The target is an Arm DNA-binding domain-containing protein from Alistipes, or possibly one domain of it. The site is a mostly helical surface, bound in the model by an antibody Fv.

Target: MYSWKQDGISVKVVLDKRYLRNNGAYPIRIRVIYKRILKEFNTGIEATPLEWEKIKSSKAKAFLGIQQHIKERFEMIVQITERLSEKQEFSIAALKSLFYEVTCPSLKVDKGQ

Starting antibody: VH: EVQLQQSGAELVKPGASVKLSCTASGFKSTSYPIHWVKQRPEQGLEWIGRIEPKNKITKYDPKFQGKATITADTSSNTAYLQLSSLTSEDTAVYYCARGRPMDYWGQGTTLTVSS VL: DIVLTQSQKFMSTSVGDRVSVTCKASQNIGKLLAWYQQKPGQSPKALIYSTLLRHSGVPDRFTGSGSGTDFTLTISNVQSEDLAEYFCQQNFGGQATFGGGTKLEIK

The two are predicted to dock like this:
């Protein structure tokens, strides 16, 4: 689906097959890798492998909202990553803090989960 | 220091073509998209398009399809905007900007199309 | 096409005041909205991205808010150097688009 790579930082949308749900679905997550540290950010979306293939390629209106949500989260992480990397301030912790500041405004400076 | 240096002002006749340049320094141009933005007097900013310099994939606003051509030369860290079939509507300041979102802007190039 | 509308073309304020510039998107763009400042005779300068994150060097009196279709740039404790035109910009739809701009005058 979406991927981005720069300055040793990798950002990719993945179907996380480590966490099978009761309905045969897996979480869709945004995987960030930097200096062998891995962090995955939840999209709040789950999909079976069949649904995942449709989410990646379908033009049907039923998938438009899901595709837009995934795109928004991916682009947000890339934007934050580029800004931090440009200032040589990138870390997984810094990315996590800013991402949750935007997406979970009730979470303050006490470091997001 | 990140800098985008644009070519100098142009005075051209209607019907001609022009090629504007934007030279990057302080960063590798292959790491960031380069955008072109038009600003006419007393008017807002209009996005023309962008180029990914590494793979040279371009995207344009439909209003500029056929009018504008964006290219890049990675060896010189330079992006170009070519405008064809110039009219008085093309008289404007043209900016280049880098990034996603645009974080650094060039100084602008004034293009005057005068009959 | 995603259209961004800044309904106020001109705004007047005084030093020390609080002013809000609005931007409305024609469709849901989540939080992928940026704000730019353009002072007279200068190139645009990046202020805010992802609705509320400030670029490096931007004073904390500039704050952004909103989600979906309705977005606001708020300038608290306005200073004389804030005389500028302010533009919103989105890049969600694969094409970047700008709002029409809001010129802020300082009395």
């Amino acid at each position: 689906m979406y991927s981005w790579k720069q300055d040793g930082i990798s950002v990719k949308v993945v179907l996380d097959k480590r966490y099978l749900r009761n309905n045969g679905a897996y979480p869709i997550r945004i995987r960030v890798i930097y200096k062998r540290i891995l962090k995955e950010f939840n999209t709040g979306i789950e999909a079976t492998p069949l649904e995942w293939e449709k989410i990646k390629s379908s033009k049907a209106k039923a998938f438009l909202g899901i595709q837009q949500h995934i795109k928004e989260r991916f682009e947000m992480i890339v934007q934050i990553t580029e800004r931090l990397s440009e200032k040589q301030e990138f870390s997984i912790a810094a990315l996590k803090s800013l991402f949750y500041e935007v997406t979970c405004p009730s979470l303050k400076v006490d470091k997001g989960q | 220091e990140v800098q985008l240096q644009q070519s100098g002002a142009e005075l051209v006749k209607p019907g001609a073509s022009v090629k504007l340049s934007c030279t990057a320094s302080g960063f590798k141009s292959t790491s960031y998209p380069i955008h072109w933005v038009k600003q006419r007097p007393e008017q807002g900013l209009e996005w023309i398009g962008r180029i990914e310099p590494k793979n040279k994939i371009t995207k344009y606003d439909p209003k500029f399809q056929g009018k504008a051509t964006i290219t890049a030369d990675t060896s010189s860290n330079t992006a170009y905007l070519q405008l064809s079939s110039l009219t008085s509507e093309d008289t404007a300041v043209y900016y280049c900007a880098r990034g996603r979102p645009m974080d650094y802007w060039g100084q602008g190039t004034t293009l005057t199309v005068s009959s | 096409d995603i259209v961004l509308t800044q309904s106020q073309k001109f705004m007047s304020t005084s030093v020390g005041d609080r002013v809000s510039v609005t931007c409305k998107a024609s469709q849901n763009i989540g939080k992928l909205l940026a704000w730019y400042q353009q002072k007279p005779g200068q190139s645009p300068k990046a202020l805010i991205y992802s609705t509320l994150l400030r670029h490096s060097g931007v004073p904390d009196r500039f704050t952004g808010s909103g989600s979906g279709t309705d977005f606001t740039l708020t300038i608290s404790n306005v200073q004389s150097e804030d005389l500028a035109e302010y533009f919103c910009q989105q890049n969600f739809g694969g094409q970047a688009t700008f709002g029409g701009g809001t010129k802020l005058e300082i009395k």

All structures and binding outcomes here are computed, so experiments might show something different. Numbering is sequential along each chain. Antibody residues are marked heavy or light, and unmarked ones belong to the target. Each mutant is made from and compared with the parent sequence, the best design so far.

Assume light S50R+S56N is introduced in CDR-L2, where light Ser50 hydrogen-bonds to Gln79 and touches Val102, and light Ser56 touches Lys87. Is binding predicted to drop?

Prediction: Yes, sharply, and no reliable pose emerges. Arginine may be too large for light position 50, though either edit could be responsible.

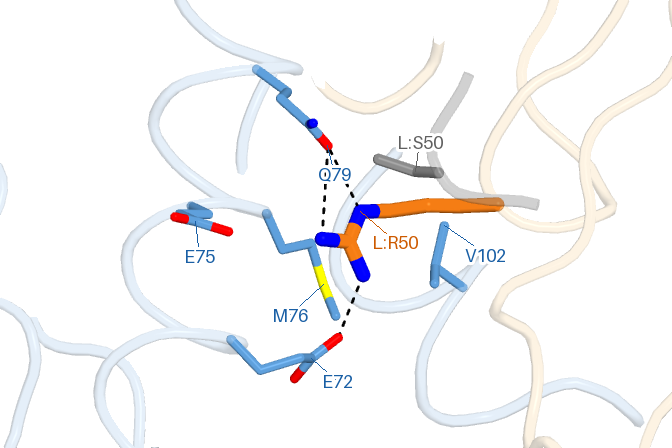
Light S50R near Gln79 and Val102, with the old side chain gray, the new one orange and target residues blue. Throughout, dashed lines are the polar contacts of just the one model drawn; the text goes by what most predictions agree on, which may be fewer bonds.

Light Leu53 (CDR-L2) rests against Ile80, Leu98 and Val102, while light Gly93 (CDR-L3) grazes Lys71. Briefly, what does light L53D+G93D do to binding?

Prediction: It impairs it severely, leaving the antibody's placement uncertain. Burying aspartate's charge against a hydrophobic patch is probably costly.

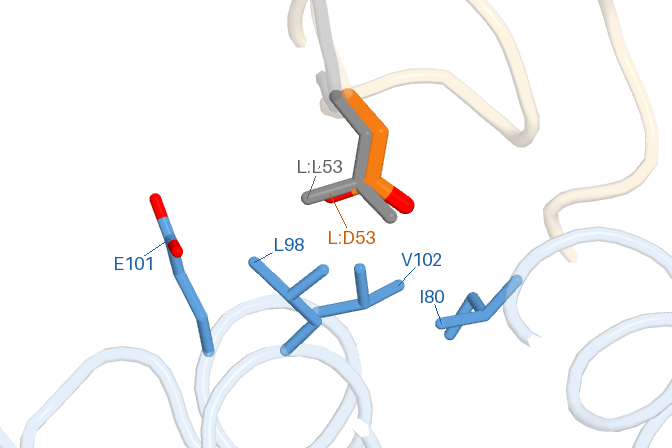
Light L53D, laid onto the parent's pose, near Ile80, Leu98 and Val102.

In CDR-H3, heavy Arg100 makes backbone hydrogen bonds with Glu82 and Arg83, and heavy Pro101 touches Gln79. Does binding survive heavy R100Y+P101A intact?

Prediction: Yes, about unchanged, and the parent sequence stays. The tyrosine lies against Trp4, Val78 and Glu82, while the alanine makes little contact. New contacts from heavy Tyr32 may offset lost hydrogen bonds to Gln79 and Lys87.

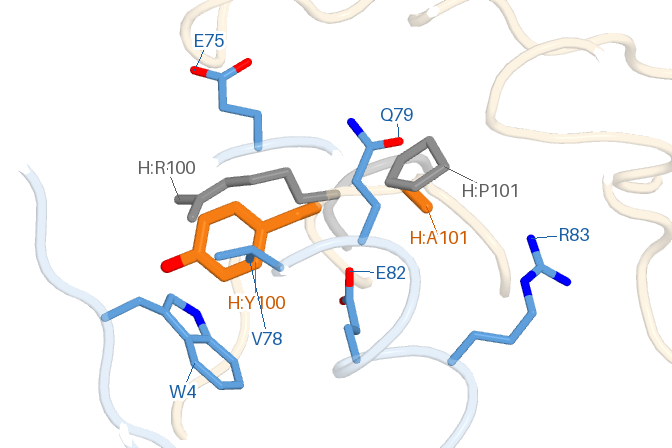
Heavy R100Y+P101A near Trp4, Val78, Gln79 and Glu82.

Light Leu32 (CDR-L1) lies against Glu72, Glu75 and Met76, and heavy Arg100 bonds with Glu82 and Arg83. Would the mutant heavy R100N + light L32Y bind less well than the parent sequence?

Prediction: Yes, far less well, with no dependable pose. Since heavy Arg100 has proved replaceable, crowding by the tyrosine is a plausible cause.

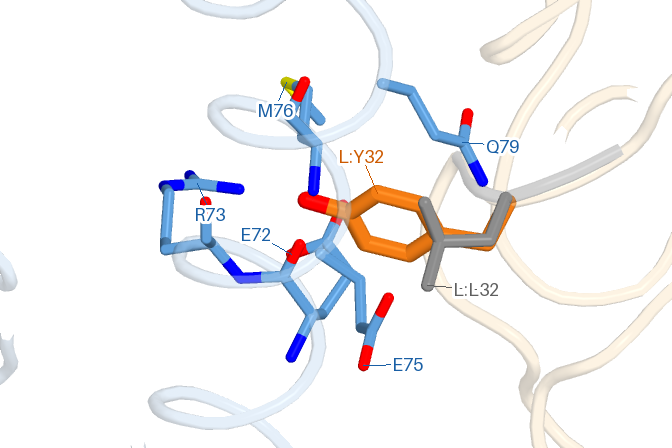
Light L32Y, laid onto the parent's pose, near Glu72, Glu75 and Met76.

The framework residue light Tyr49 covers Gln79, Ile80 and Arg83, beside heavy Arg100's backbone bonds. Does binding rise after heavy R100K + light Y49D?

Prediction: No, it falls steeply, and the complex cannot be modelled reliably. Lysine preserves the charge, so the lost aromatic ring is the likelier cause.

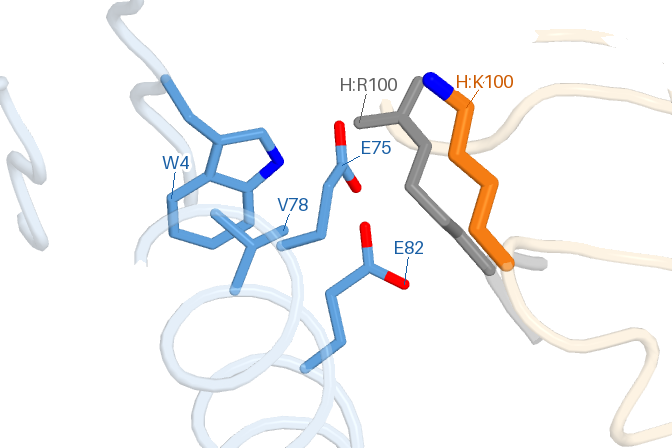
Heavy R100K, laid onto the parent's pose, near Glu75 and Glu82.

Assume heavy R98S + light H55R is introduced. Heavy Arg98 (CDR-H3) forms a salt bridge with Glu86 but lies near the like-charged Arg83, which light His55 (CDR-L2) brushes. Is binding predicted to drop?

Prediction: Yes, it drops. The serine holds no steady contact, and the new arginine sits near Arg83. The mutant apparently gives up a salt bridge without escaping repulsion.

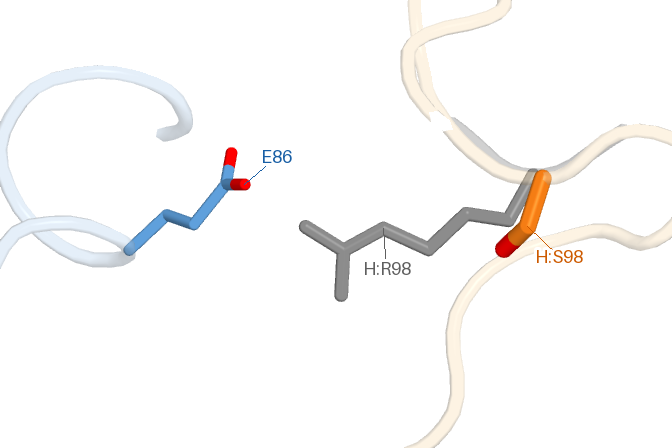
Heavy R98S near Glu86.

Light Tyr49 covers Gln79, Ile80 and Arg83, light Ser50 meets Gln79 and Val102, and light Ser56 touches Lys87. In short, how does light Y49D+S50Y+S56D affect binding?

Prediction: It impairs it greatly, with no trustworthy pose. Removing light Tyr49 and enlarging light Ser50 are both suspects again.

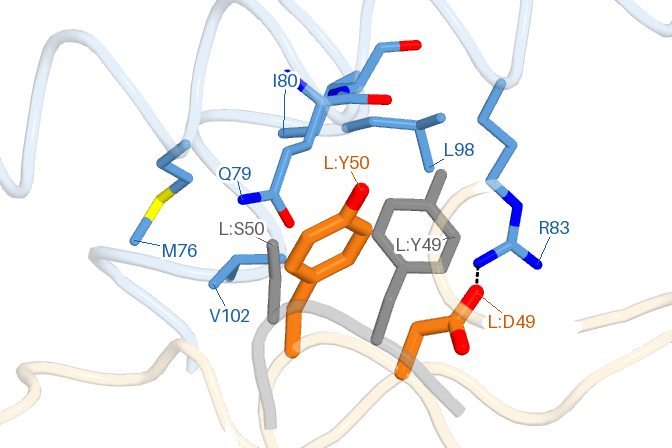
Light Y49D+S50Y near Gln79, Ile80, Arg83 and Val102.

Heavy Ser31 (CDR-H1) scarcely reaches Gln6, while heavy Asp103 (CDR-H3) forms a salt bridge with Arg83. Does binding survive heavy S31N+D103G intact?

Prediction: Yes, and it improves, so this mutant becomes the parent sequence. The asparagine meets Gln6 with packing and a backbone hydrogen bond, and heavy Ser29 and heavy Tyr32 also engage Gln6. This foothold may outweigh the lost salt bridge, or glycine may let CDR-H3 settle differently.

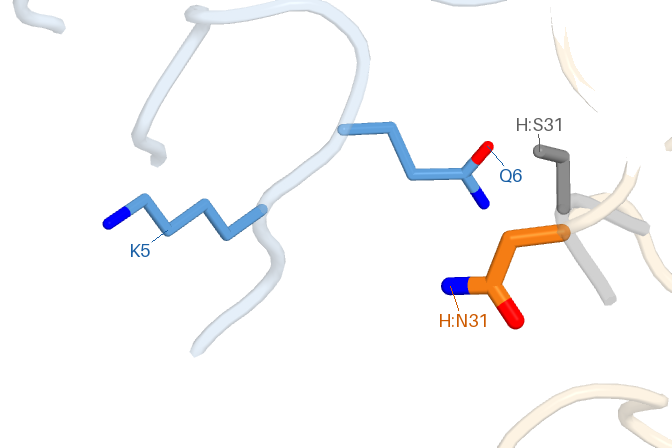
Heavy S31N near Lys5 and Gln6.

Heavy Asn31 now holds Gln6. In CDR-L3, light Asn91 grazes Gln79, and light Phe92 contacts Gln68, Lys71 and Glu72. Would heavy N31Y + light N91D+F92Y bind less well than the parent sequence?

Prediction: Yes, less well. Light Asp91 hydrogen-bonds to Gln79, but heavy Tyr31 loses the backbone bond to Gln6 and light Tyr92 loses Glu72. Those losses, or added negative charge near an acidic helix, may explain the decline.

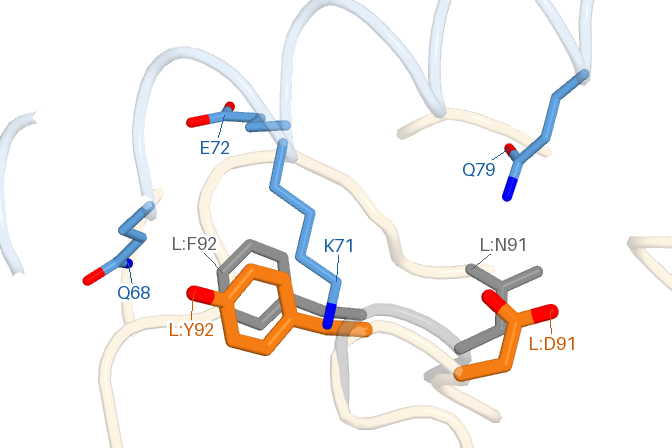
Light N91D+F92Y near Gln68, Lys71, Glu72 and Gln79.

Heavy Gly99 (CDR-H3) skims Glu82, and heavy Pro101 touches Gln79 and makes a backbone hydrogen bond with Arg83. Briefly, what does heavy G99S+P101A do to binding?

Prediction: It improves it, and both edits carry forward. The serine presses on Glu82, the alanine retains Gln79, and heavy Arg100 reaches Val78, although light Ser50 loses its bond to Gln79. Removing the rigid proline may help the loop fit the helix in this background.

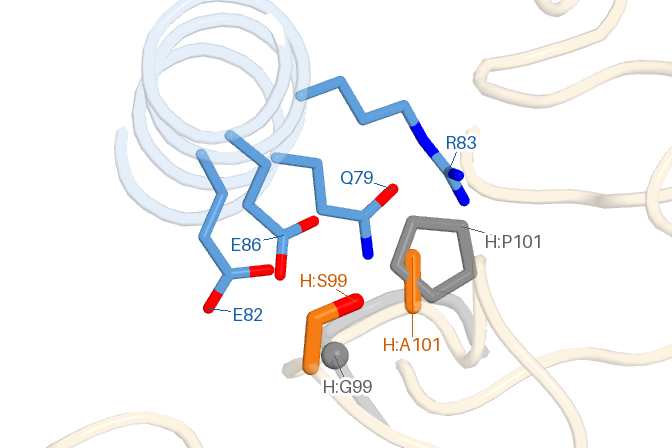
Heavy G99S+P101A near Gln79, Glu82 and Arg83.

Heavy Lys28 (CDR-H1) leans on Gln88, and heavy Ser99 on Glu82. Does binding survive heavy K28T+S99G intact?

Prediction: Yes, essentially intact, and the parent sequence is retained. Both contacts fade, so neither seems essential. This points toward heavy P101A as the source of the preceding gain, though it brings none when paired with heavy R100Y.

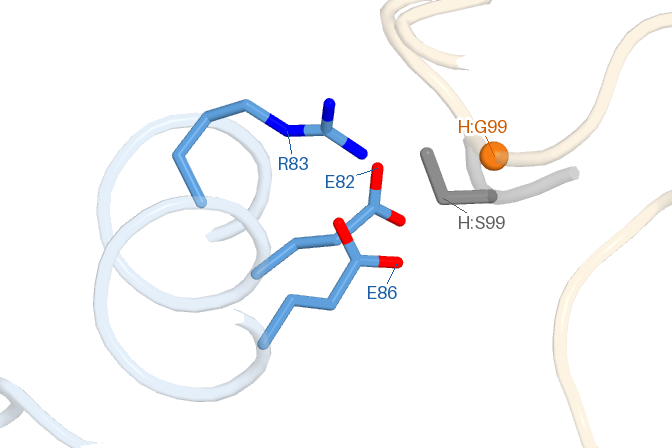
Heavy S99G near Glu82, Arg83 and Glu86.

Heavy Ala101 touches Gln79, and light Leu53 sits on Ile80, Leu98 and Val102. Would heavy A101S + light L53F bind less well than the parent sequence?

Prediction: Yes, less well. The serine hydrogen-bonds to Glu82 and Arg83, and the phenylalanine adds Met76, but light Lys31 loses Val102 and light Leu32 loses Met76. The larger ring may displace CDR-L1, and new hydrogen bonds need not pay when they replace bonds to water.

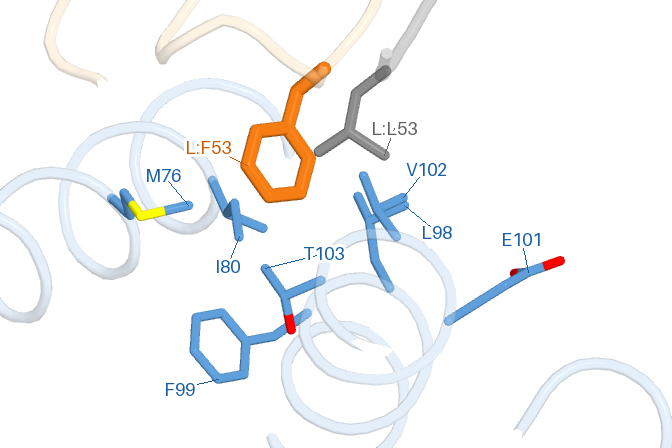
Light L53F near Met76, Ile80, Leu98 and Val102.

Heavy Pro33 (CDR-H1) just reaches Glu82, while light Leu32 contacts Glu72, Glu75 and Met76. Does binding rise after heavy P33R + light L32D?

Prediction: No, it falls sharply. The pose shifts, the aspartate bonds to Gln79, the arginine finds no stable partner, and heavy Tyr32 loses Gln6, Asp7 and Glu82. Leucine's size and neutrality probably suit this spot, where the glutamates would repel aspartate.

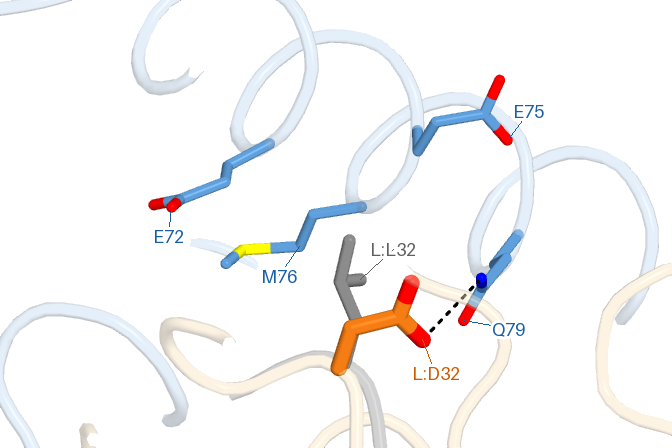
Light L32D near Glu72, Glu75, Met76 and Gln79.

Assume light L52V+H55Y+F92L is introduced. Light Leu52 (CDR-L2) touches Glu101 and Val102, light His55 now hydrogen-bonds to Arg83, and light Phe92 meets Gln68, Lys71 and Glu72. Is binding predicted to drop?

Prediction: No, it rises, giving a new parent sequence. The valine keeps both contacts, the tyrosine lies against Arg83, and the leucine touches Lys71 and Glu72, while light Gln27 gains a hydrogen bond to Gln68. Aromatic packing against arginine and a closer fit of the smaller side chains may both contribute.

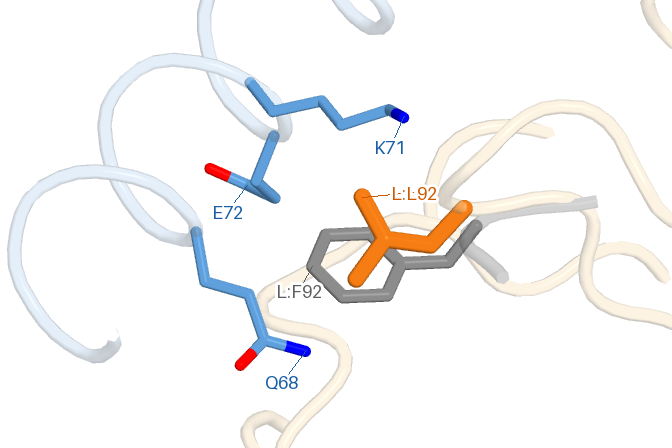
Light F92L near Gln68, Lys71 and Glu72.

Heavy Arg100 now forms a salt bridge with Glu75 and contacts Val78 and Glu82. Heavy Tyr104 (CDR-H3) bonds to Arg83 and touches Glu86, and light Ser50 touches Val102. In short, how does heavy R100W+Y104Q + light S50F affect binding?

Prediction: It impairs it severely, and no convincing pose remains. Bulk at light position 50 is again a possible cause, as is losing the heavy-chain contacts.

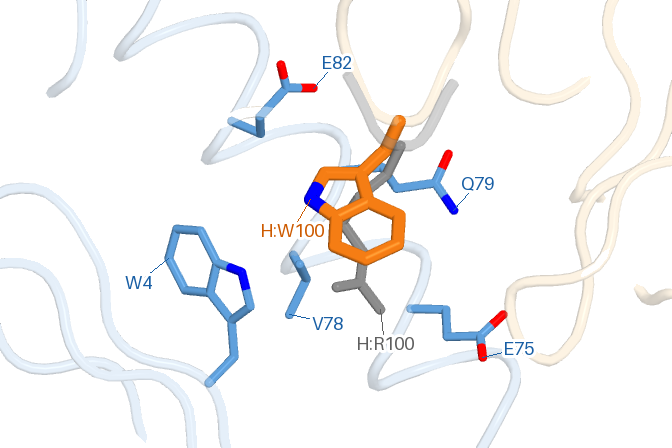
Heavy R100W near Trp4, Glu75, Val78 and Glu82.

Heavy Asn31 has a backbone hydrogen bond with Gln6, and light Asn91 bonds to Gln79. Does binding survive heavy N31D + light N91T intact?

Prediction: Yes, it stays about level, and neither edit is kept. Threonine's hydroxyl can stand in for the amide at Gln79. The aspartate only brushes Gln6, a loss perhaps balanced by a new bond from heavy Ser99 to Glu86.

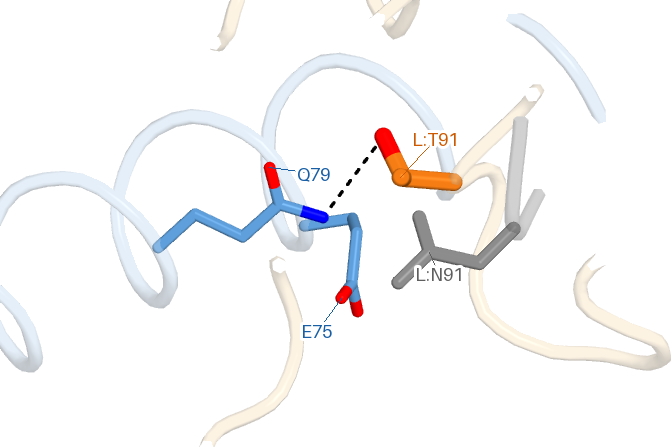
Light N91T near Glu75 and Gln79.

Light Tyr55 rests on Arg83, and light Ser56 hydrogen-bonds to it. Does binding rise after light Y55F+S56W?

Prediction: No, it stays roughly flat, and the parent sequence stands. Both positions release Arg83, but the tryptophan lies against Lys87 and heavy Asn31 gains a bond to Gln6, which may compensate.

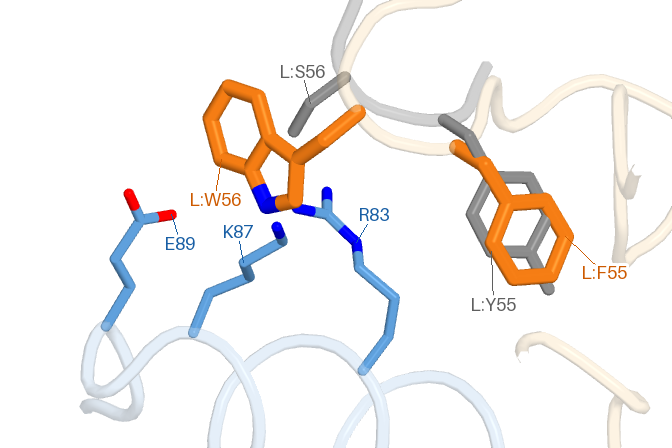
Light Y55F+S56W near Arg83 and Lys87.

The best design carries heavy S31N+G99S+P101A+D103G and light L52V+H55Y+F92L. It is predicted to bind far better than the starting antibody, with a confidently modelled interface.

Final antibody: VH: EVQLQQSGAELVKPGASVKLSCTASGFKSTNYPIHWVKQRPEQGLEWIGRIEPKNKITKYDPKFQGKATITADTSSNTAYLQLSSLTSEDTAVYYCARSRAMGYWGQGTTLTVSS VL: DIVLTQSQKFMSTSVGDRVSVTCKASQNIGKLLAWYQQKPGQSPKALIYSTVLRYSGVPDRFTGSGSGTDFTLTISNVQSEDLAEYFCQQNLGGQATFGGGTKLEIK

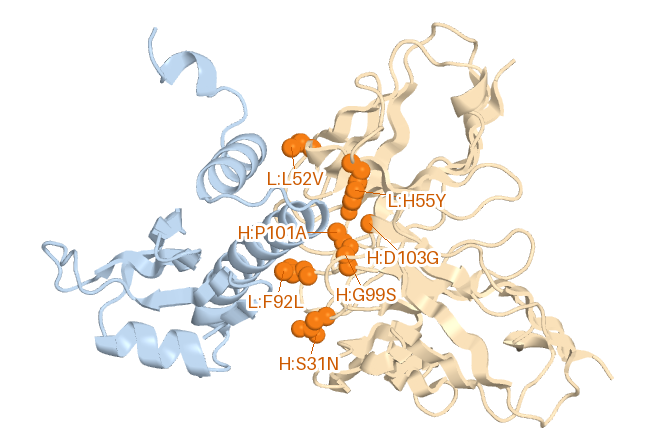
The final complex, with the target pale blue, the antibody pale orange and side chains that differ from the start as orange spheres.

Because edits always come in groups, the preference at any one position is an inference. The predictions favor a light-chain core of moderate-sized hydrophobic residues and an aromatic ring: light Leu32 against Met76, light Leu53 on Ile80, Leu98 and Val102, and light Tyr49 across Gln79, Ile80 and Arg83. Beside these, they favor a small residue at light 50, an uncharged ring at light 55 and a neutral hydrogen-bonding partner for Gln79 at light 91. On the heavy chain, they favor heavy Arg98 paired with Glu86, CDR-H1 close to Gln6 and Asp7, and small residues at heavy 101 and 103.

The predictions disfavor aspartate at light 32, 49 or 53, extra bulk at light 32, 50 or 53, and trading the Glu86 salt bridge for an arginine beside Arg83.